The target is a putative auto-transporter adhesin head GIN domain-containing protein from Balneolaceae.

Target sequence: MKKATYILSALLLTTIFATNAVAQVTHLRTFELKPFNEIVFDSETEIIIIKSTRNQLSISGDSTFIAEFEVENSENKLSFELDKDQSEKVVRVIVEYTTLDRAVTSGSGQYYFVKLDEENLKIYNEDGKISLRGRTDSIKIYSEKGENDFSNLTVKNMLAYLGEAATILEPKNQ

Starting minibinder sequence: QKHKFLIISPKEINSKEGAQKQLNKLIEAKTDDPMHEVFYKKFVEKVKEKLGEDAAIEVIEIYDAN

Structure prediction before any mutation:
Amino acid sequence: MKKATYILSALLLTTIFATNAVAQVTHLRTFELKPFNEIVFDSETEIIIIKSTRNQLSISGDSTFIAEFEVENSENKLSFELDKDQSEKVVRVIVEYTTLDRAVTSGSGQYYFVKLDEENLKIYNEDGKISLRGRTDSIKIYSEKGENDFSNLTVKNMLAYLGEAATILEPKNQ
Amino acid sequence: QKHKFLIISPKEINSKEGAQKQLNKLIEAKTDDPMHEVFYKKFVEKVKEKLGEDAAIEVIEIYDAN
Repeated sequence: MKKATYILSALLLTTIFATNAVAQVTHLRTFELKPFNEIVFDSETEIIIIKSTRNQLSISGDSTFIAEFEVENSENKLSFELDKDQSEKVVRVIVEYTTLDRAVTSGSGQYYFVKLDEENLKIYNEDGKISLRGRTDSIKIYSEKGENDFSNLTVKNMLAYLGEAATILEPKNQ
Repeated sequence: QKHKFLIISPKEINSKEGAQKQLNKLIEAKTDDPMHEVFYKKFVEKVKEKLGEDAAIEVIEIYDAN
């Protein structure tokens, strides 16, 4: 009687544990990218754009959506769109790049550029929230109504065109 | 190190002096990028709204001369 009781209890605990593990599945996809120097993103989610030794996009989230996710990567450009419903199904987007000259950002998403180390960077930020960390010799930005945080950017020359609803936090180096 | 920061914004267009300051920045920044013209047109419309049509005509004439 005691051995049978322990066996039933062990089977029950094993079943409960396995059931709980299945409820936490997040799908990850990785895209090996052709070379690019321009990005065009329209998104309602958080995207990390980081200087690296490789060109790669990693996306994680809802397994059905992530399995169907597509990017455009041709003609020296990387682009994709995530509407509001799609953005809610995404946990993380990480874009690794080796060269970057030009970025086009739109939608109400947050775009984090990290480890910047460029000579000339041009940004068209219609209405996104962008944050730049690192350095560039020169930056040009056009922003109709975006939020532009350059307070952690080291830059020698900046040209900023701002619309009435746009904001900028300036580089702190004088 | 020498740094040059040029910020063109319609928020400071409340006087002819403010408009002239922004106009000088637009003239200095002239380029072949289509977005320059988009922001120049927005500047002209803001001058018209805040300072009237005569002021807008004047900034257009100055811009075209440079």

All structures and changes in binding described here were predicted by computation, and none was measured.

The first mutant combined I8→W and D33→Y. In the binder's first strand, I8 paired its backbone with the target's A160 and L162 and lay against Y161, while the loop residue D33 engaged the target's K122, Y124 and Y142. The pair was predicted to impair binding severely. No reliable bound arrangement emerged, so crowding by either ring and loss of the salt bridge to K122 remained possible causes.

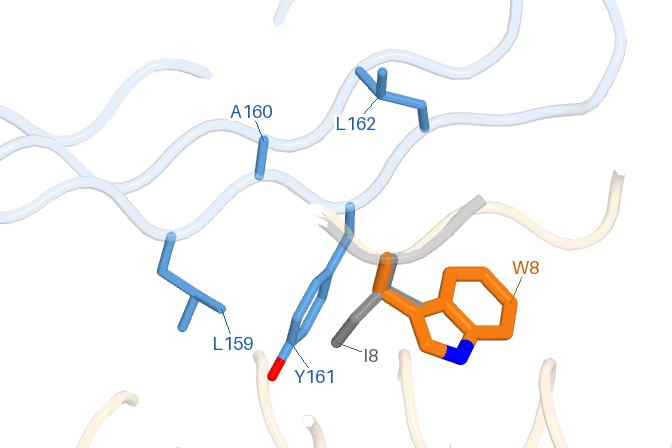
I8→W beside the target's L159, A160, Y161 and L162, with the old side chain in gray, the new one in orange and target residues in blue. Each close-up shows one of several predicted models, with close polar atoms joined by dashes; only those that persist from model to model count as bonds in the text.

K11→N replaced a loop lysine that hydrogen-bonded to the backbone of the target's A166. It was predicted to be harmless, and the parent, the best design so far, was retained. Asparagine bonded to the backbone of E164 instead, apparently an even exchange.

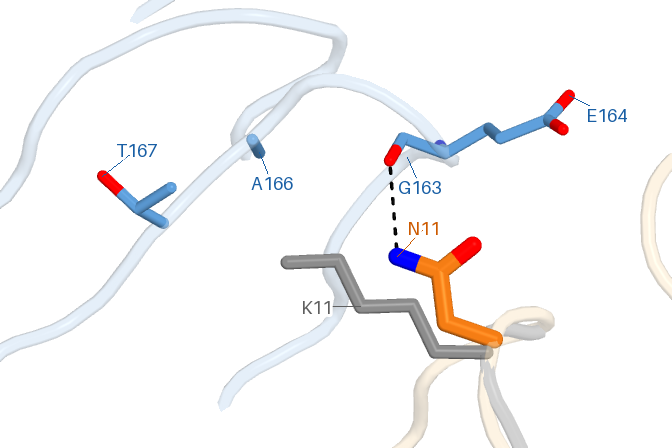
K11→N near the target's G163, E164, A166 and T167.

S9→N and F39→D came next. S9, in the strand, only grazed the target's L162, whereas F39, in the second helix, rested against Y142, S143, Y161 and L162. The mutations were predicted to be very harmful. The complex could not be modelled with confidence, although a carboxylate would be expected to suit that largely nonpolar patch poorly.

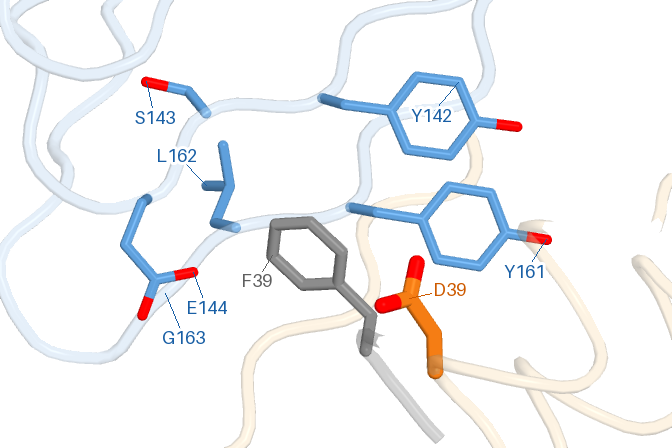
F39→D among the target's Y142, S143, E144, Y161, L162 and G163.

S9→D altered the same serine at the edge of the target's L162, this time alone. It was predicted to improve binding, and the mutant became the parent. Aspartate made fuller contact with L162, while the binder's P10, L26 and K46 settled against L162, Y161 and E164, respectively. A closer overall fit may have been responsible, but the contacts did not explain why an acidic residue should produce it.

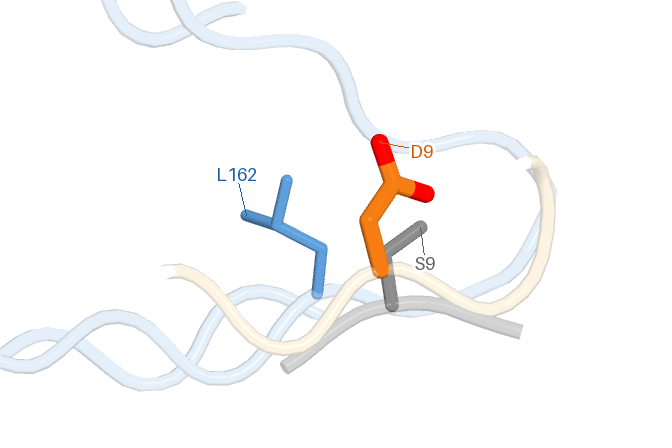
S9→D next to the target's L162.

I8→L and A29→V enlarged or reshaped two nonpolar residues: the strand isoleucine on the target's Y161, and a first-helix alanine on L159. Together they were predicted to impair binding and were discarded. Both replacements kept those partners, but the binder's L26 left Y161 and D33 lost its hydrogen bonds to Y124 and Y142. Either change in shape could have nudged the helices out of position.

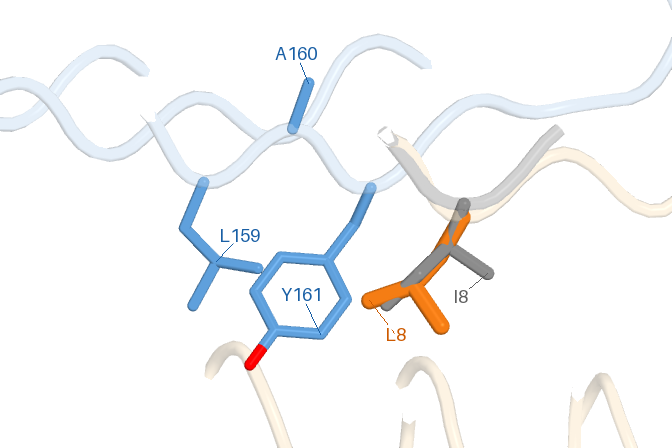
I8→L beside the target's L159, A160 and Y161.

Another mutant carried F39→I and K50→P, both in the second helix. F39 covered the target's Y142, S143, E144, Y161 and L162, and K50 formed a salt bridge with E164. The combination was predicted to be very harmful. Isoleucine reached only L159 and Y161 in a shifted pose, and proline made no lasting contact. Losing the broad ring, losing the charge and putting proline in a helix could each have contributed.

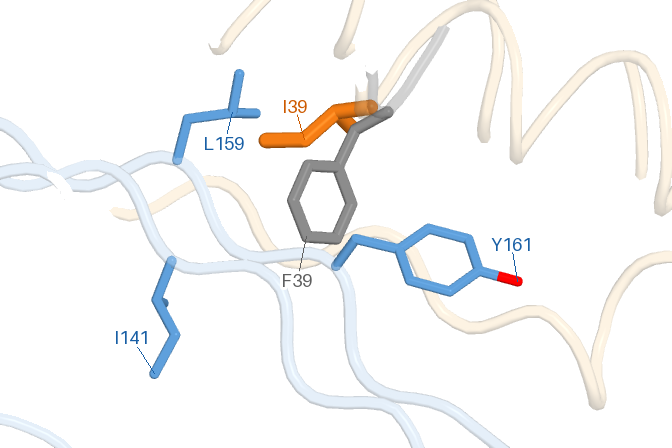
F39→I with the target's I141, L159 and Y161, the old binder superimposed on the new pose.

F5→K and L6→H changed adjacent strand residues. F5 nestled among the target's V155, M158 and P171, and L6 leaned on L159 while pairing its backbone with M158 and A160. The mutations were predicted to impair binding greatly. The backbone pairing survived, but lysine touched only M158 and histidine no longer lay against L159. Strand pairing evidently could not make up for the missing nonpolar contacts.

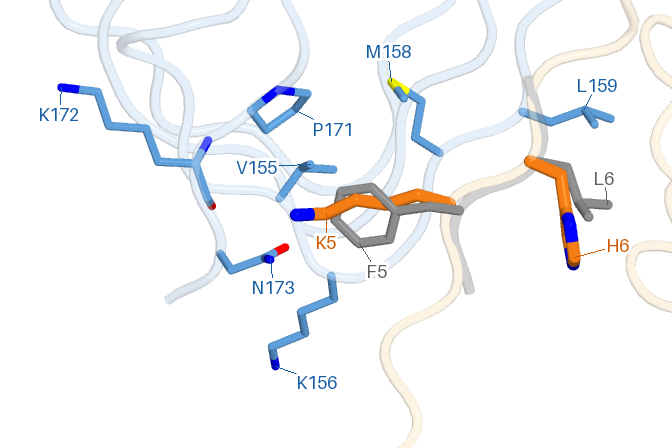
F5→K and L6→H along the target's V155, K156, M158, L159 and P171.

In D33→L with F39→H, the aspartate that bonded to the target's K122, Y124 and Y142 was replaced along with the ring spanning Y142 to L162. This too was predicted to be very harmful. Leucine met only K140, and histidine kept Y142 and Y161 but lost S143, E144 and L162. The missing polar bonds and the smaller, more polar ring were both plausible causes.

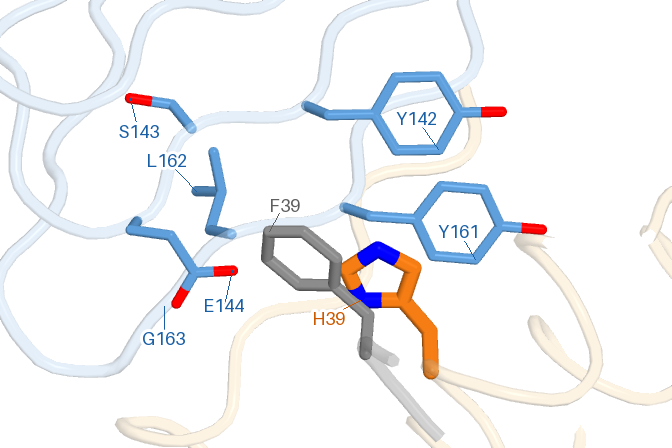
F39→H among the target's Y142, S143, E144, Y161, L162 and G163.

H3→Q and L6→V involved a loop histidine resting on the target's K156 and the strand leucine on L159. The pair was predicted to be helpful, and both mutations were carried forward. Glutamine hydrogen-bonded to the backbone of V155 and Q174, while valine preserved both the strand pairing and the contact with L159. The new bonds may have secured the start of the strand, and β-branched valine generally favors strands, but the two effects were not separated.

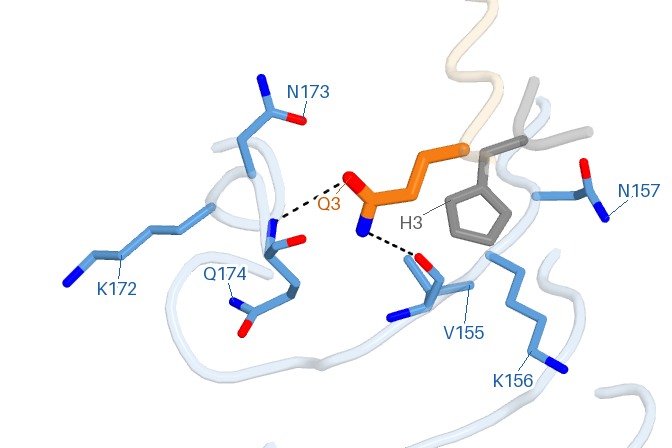
H3→Q near the target's V155, K156, N157 and Q174.

F5→N singled out the ring lying among the target's V155, M158 and P171. On its own it was predicted to impair binding severely. Asparagine retained only M158, as lysine had, and the binder's Q3 lost its hydrogen bonds to the target backbone. A short polar side chain probably left this hydrophobic hollow underfilled.

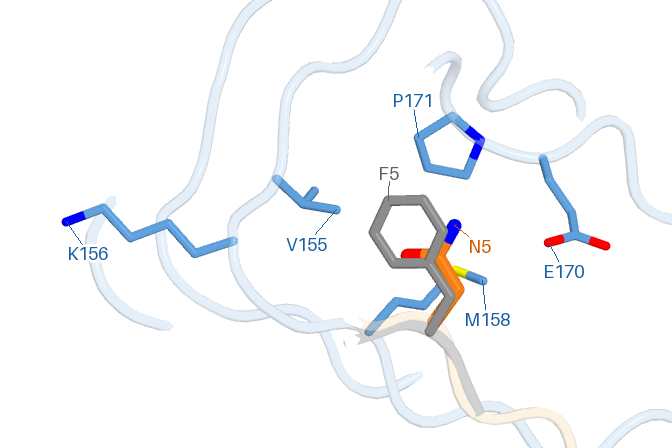
F5→N with the target's V155, K156, M158, E170 and P171.

K2→E and F5→M paired the same ring with a loop lysine that only brushed the target's K156. Predicted binding was essentially unchanged, and the parent stayed. Glutamate remained peripheral, while methionine reached V155, M158 and P171 just as phenylalanine had. The hollow therefore seemed to need filling more than it needed aromaticity.

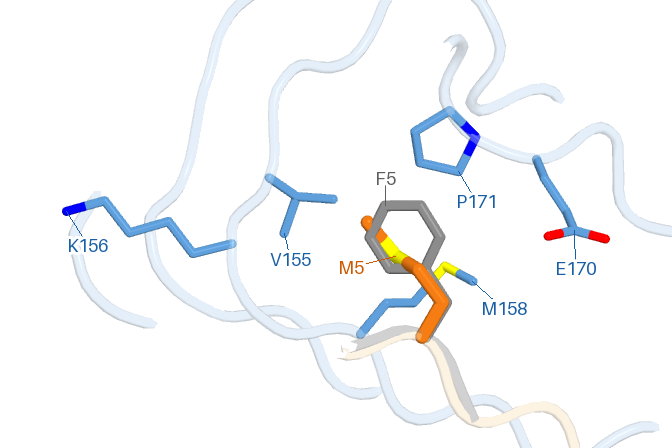
F5→M with the target's V155, K156, M158, E170 and P171.

Q3→K and I8→F replaced the glutamine bonded to the backbone of the target's V155 and Q174, and the isoleucine on Y161. The two were predicted to be very harmful. Lysine still bonded to Q174 but lost V155 and lay against the like-charged K156. Phenylalanine kept the contacts of isoleucine, yet the binder's D33, F39 and K42 each gave up a contact. Charge repulsion or a bulky ring displacing the helix could have been at fault.

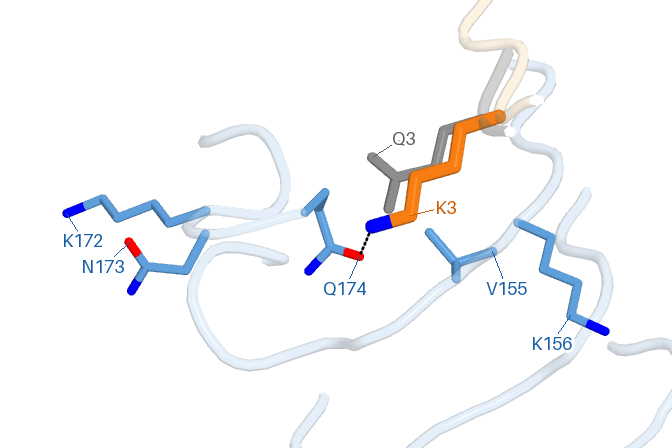
Q3→K near the target's V155, K156, K172, N173 and Q174.

K4→E and K46→E reversed two charges. K4 paired its backbone with the target's K156 and M158, and K46, in the second helix, formed a salt bridge with E164. The reversals were predicted to impair binding sharply. Position 4 kept its pairing, but E46 now sat close to the target's E164, and the binder's K11 lost its hydrogen bonds to that loop. Repulsion was the likelier explanation, though neither mutation was tested alone.

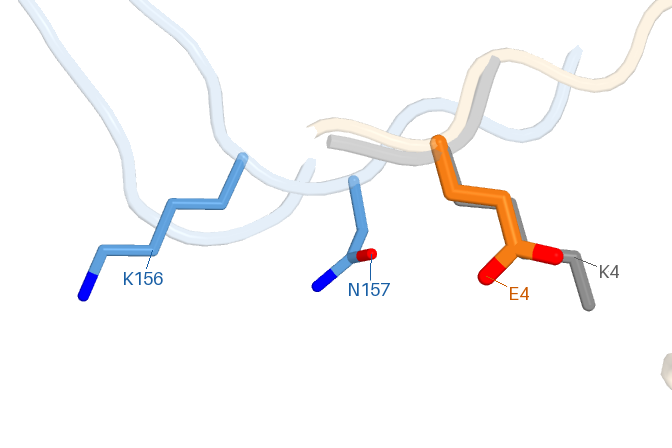
K4→E beside the target's K156 and N157.

P10→L and P34→E removed two prolines. P10 followed the strand and touched the target's L162, G163 and E164, while P34, at the start of the second helix, had no persistent partner. The mutant was predicted to improve binding and became the parent. Leucine, which has the backbone NH that proline lacks, extended the strand pairing with a hydrogen bond to L162. Glutamate bonded to Y124, and the binder's M35 gained contact with K122 and K140. Either mutation, or both, may have supplied the gain.

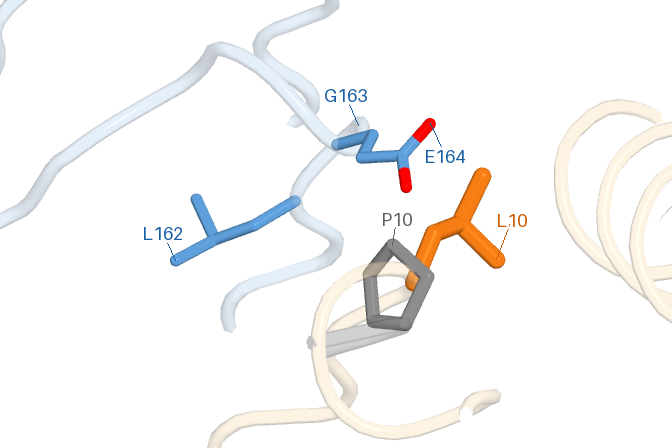
P10→L beside the target's L162, G163 and E164.

Q1→R and K4→W changed the terminal glutamine, which lay on the target's K156, and the lysine whose backbone paired with K156 and M158. They were predicted to be harmless and were not adopted. Arginine found no stable partner, while tryptophan kept the pairing and added contact with N157 and L159. Position 4 seemed to matter mainly for its backbone, unless a gain there was offset at position 1.

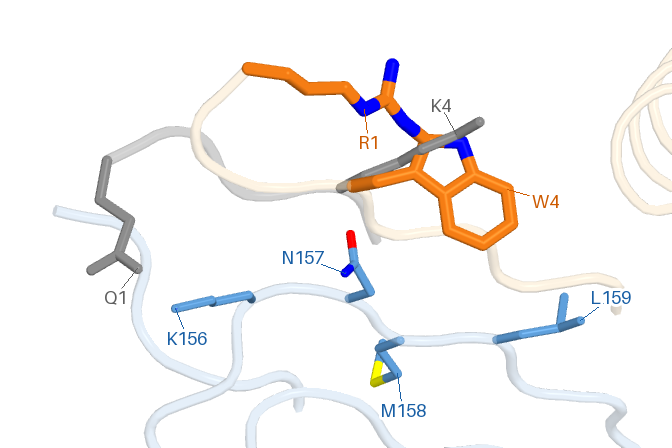
K4→W and Q1→R near the target's K156, N157, M158 and L159.

F5→H was combined with K46→W, exchanging the ring on the target's V155, M158 and P171 and a lysine salt-bridged to E164. Little difference in binding was predicted, so the parent was kept. Histidine filled the same hollow and added a hydrogen bond to the backbone of V155. Tryptophan rested on E164, the binder's K50 lost its bridge to that residue, and K42 gained one to E144. The bridges to E164 thus appeared replaceable.

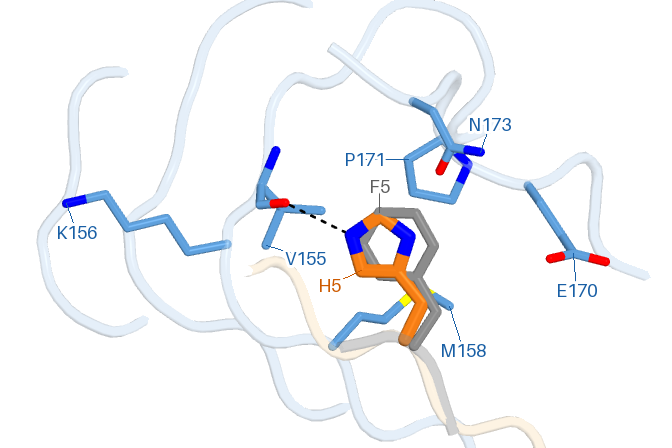
F5→H with the target's V155, K156, M158, E170, P171 and N173.

F39→I was then made alone, in a parent where the ring touched the target's Y142, Y161 and L162. It was predicted to be very harmful. Isoleucine held only Y161, which suggested that hydrophobicity was not enough and that the reach and flat face of phenylalanine were needed to span the patch.

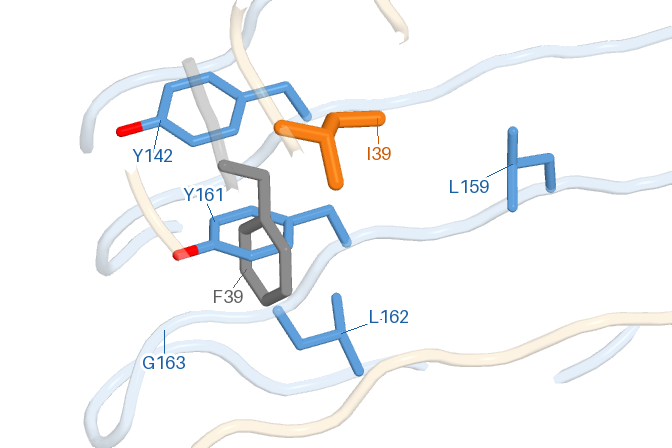
F39→I among the target's Y142, L159, Y161, L162 and G163.

D9→F and K11→Y replaced the aspartate against the target's L162 and the lysine that touched E164 and bonded to the backbone of A166. The pair was predicted to impair binding greatly. Phenylalanine scarcely met L162, and tyrosine kept E164 but lost A166. The binder's F39 also came away from L162, and K50 from E164. Since asparagine had been tolerated at 11, the loss of lysine itself seemed a weaker explanation than a poor fit of one or both rings.

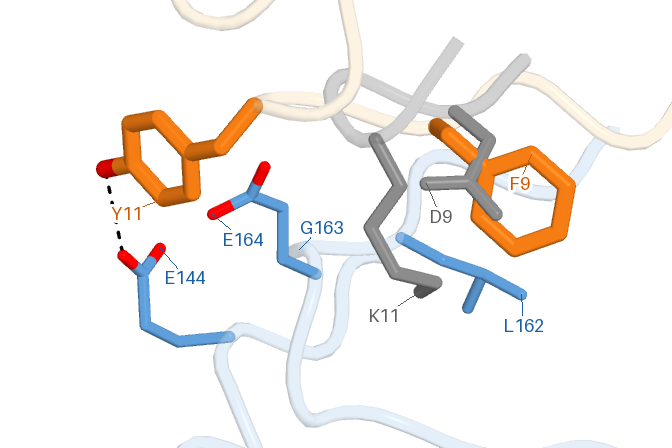
K11→Y and D9→F near the target's E144, L162, G163 and E164, the old binder superimposed on the new pose.

E34→Q neutralized the helix glutamate that hydrogen-bonded to the target's Y124. The mutation was predicted to be harmless, and the parent was retained. Glutamine made no regular contact, so that bond probably contributed little. The earlier gain more likely came from the leucine at 10 or from removing proline at 34.

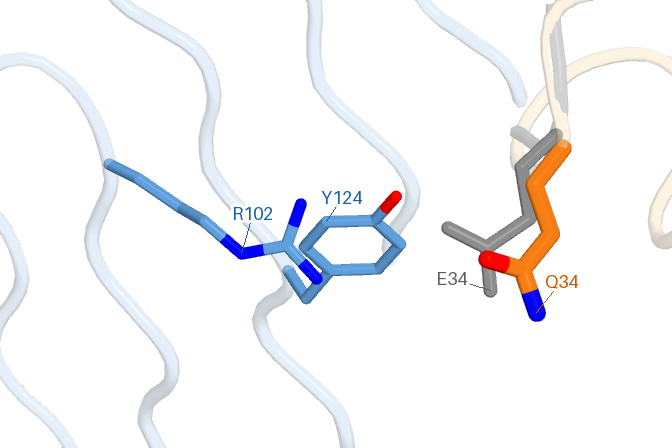
E34→Q near the target's R102 and Y124.

The best design overall carried H3→Q, L6→V, S9→D, P10→L and P34→E. It had a confidently modelled interface and was predicted to bind far better than the starting design.

Final sequence: QKQKFVIIDLKEINSKEGAQKQLNKLIEAKTDDEMHEVFYKKFVEKVKEKLGEDAAIEVIEIYDAN

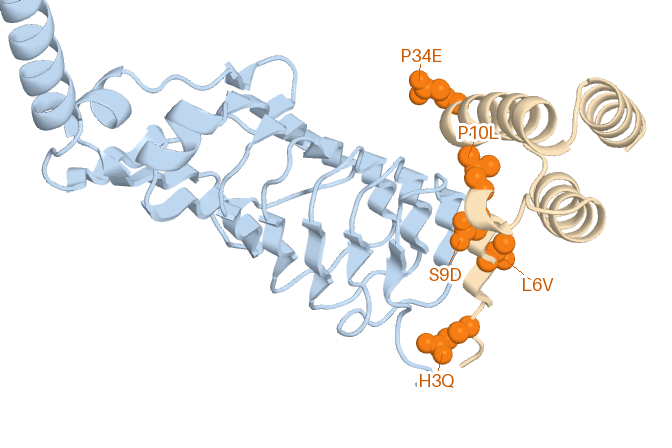
The final complex, with the target in pale blue, the binder in pale orange and the side chains that differ from the start as orange spheres.

Taken together, the predictions favored a binder strand that paired with the target from K156 to L162, through the backbones of binder positions 4, 6, 8 and 10. Position 5 needed a side chain that spanned the target's V155, M158 and P171: phenylalanine, methionine and histidine did so, while asparagine and lysine fell short. The best design had compact, β-branched residues at 6 and 8 against the target's L159 and Y161, and every mutant that replaced I8 fared worse, though always with a second mutation. Aspartate was preferred to serine at 9, and glutamine at 3 and leucine at 10 each belonged to a favorable pair.

On the helical side, the predictions favored phenylalanine at 39, lying across the target's Y142, Y161 and L162, with the binder's M35 and H36 also in contact with Y161. They gave reason to keep D33 opposite the target's K122, although its contribution was never isolated. Positions 1, 2, 4, 11, 34 and 46 tolerated at least some change. The clearest things to avoid were side chains that left the sites at 5 and 39 underfilled. On the weaker evidence of paired mutations, the predictions also disfavored an acid facing the target's E164, proline within the second helix, and large rings at binder positions 8 and 9.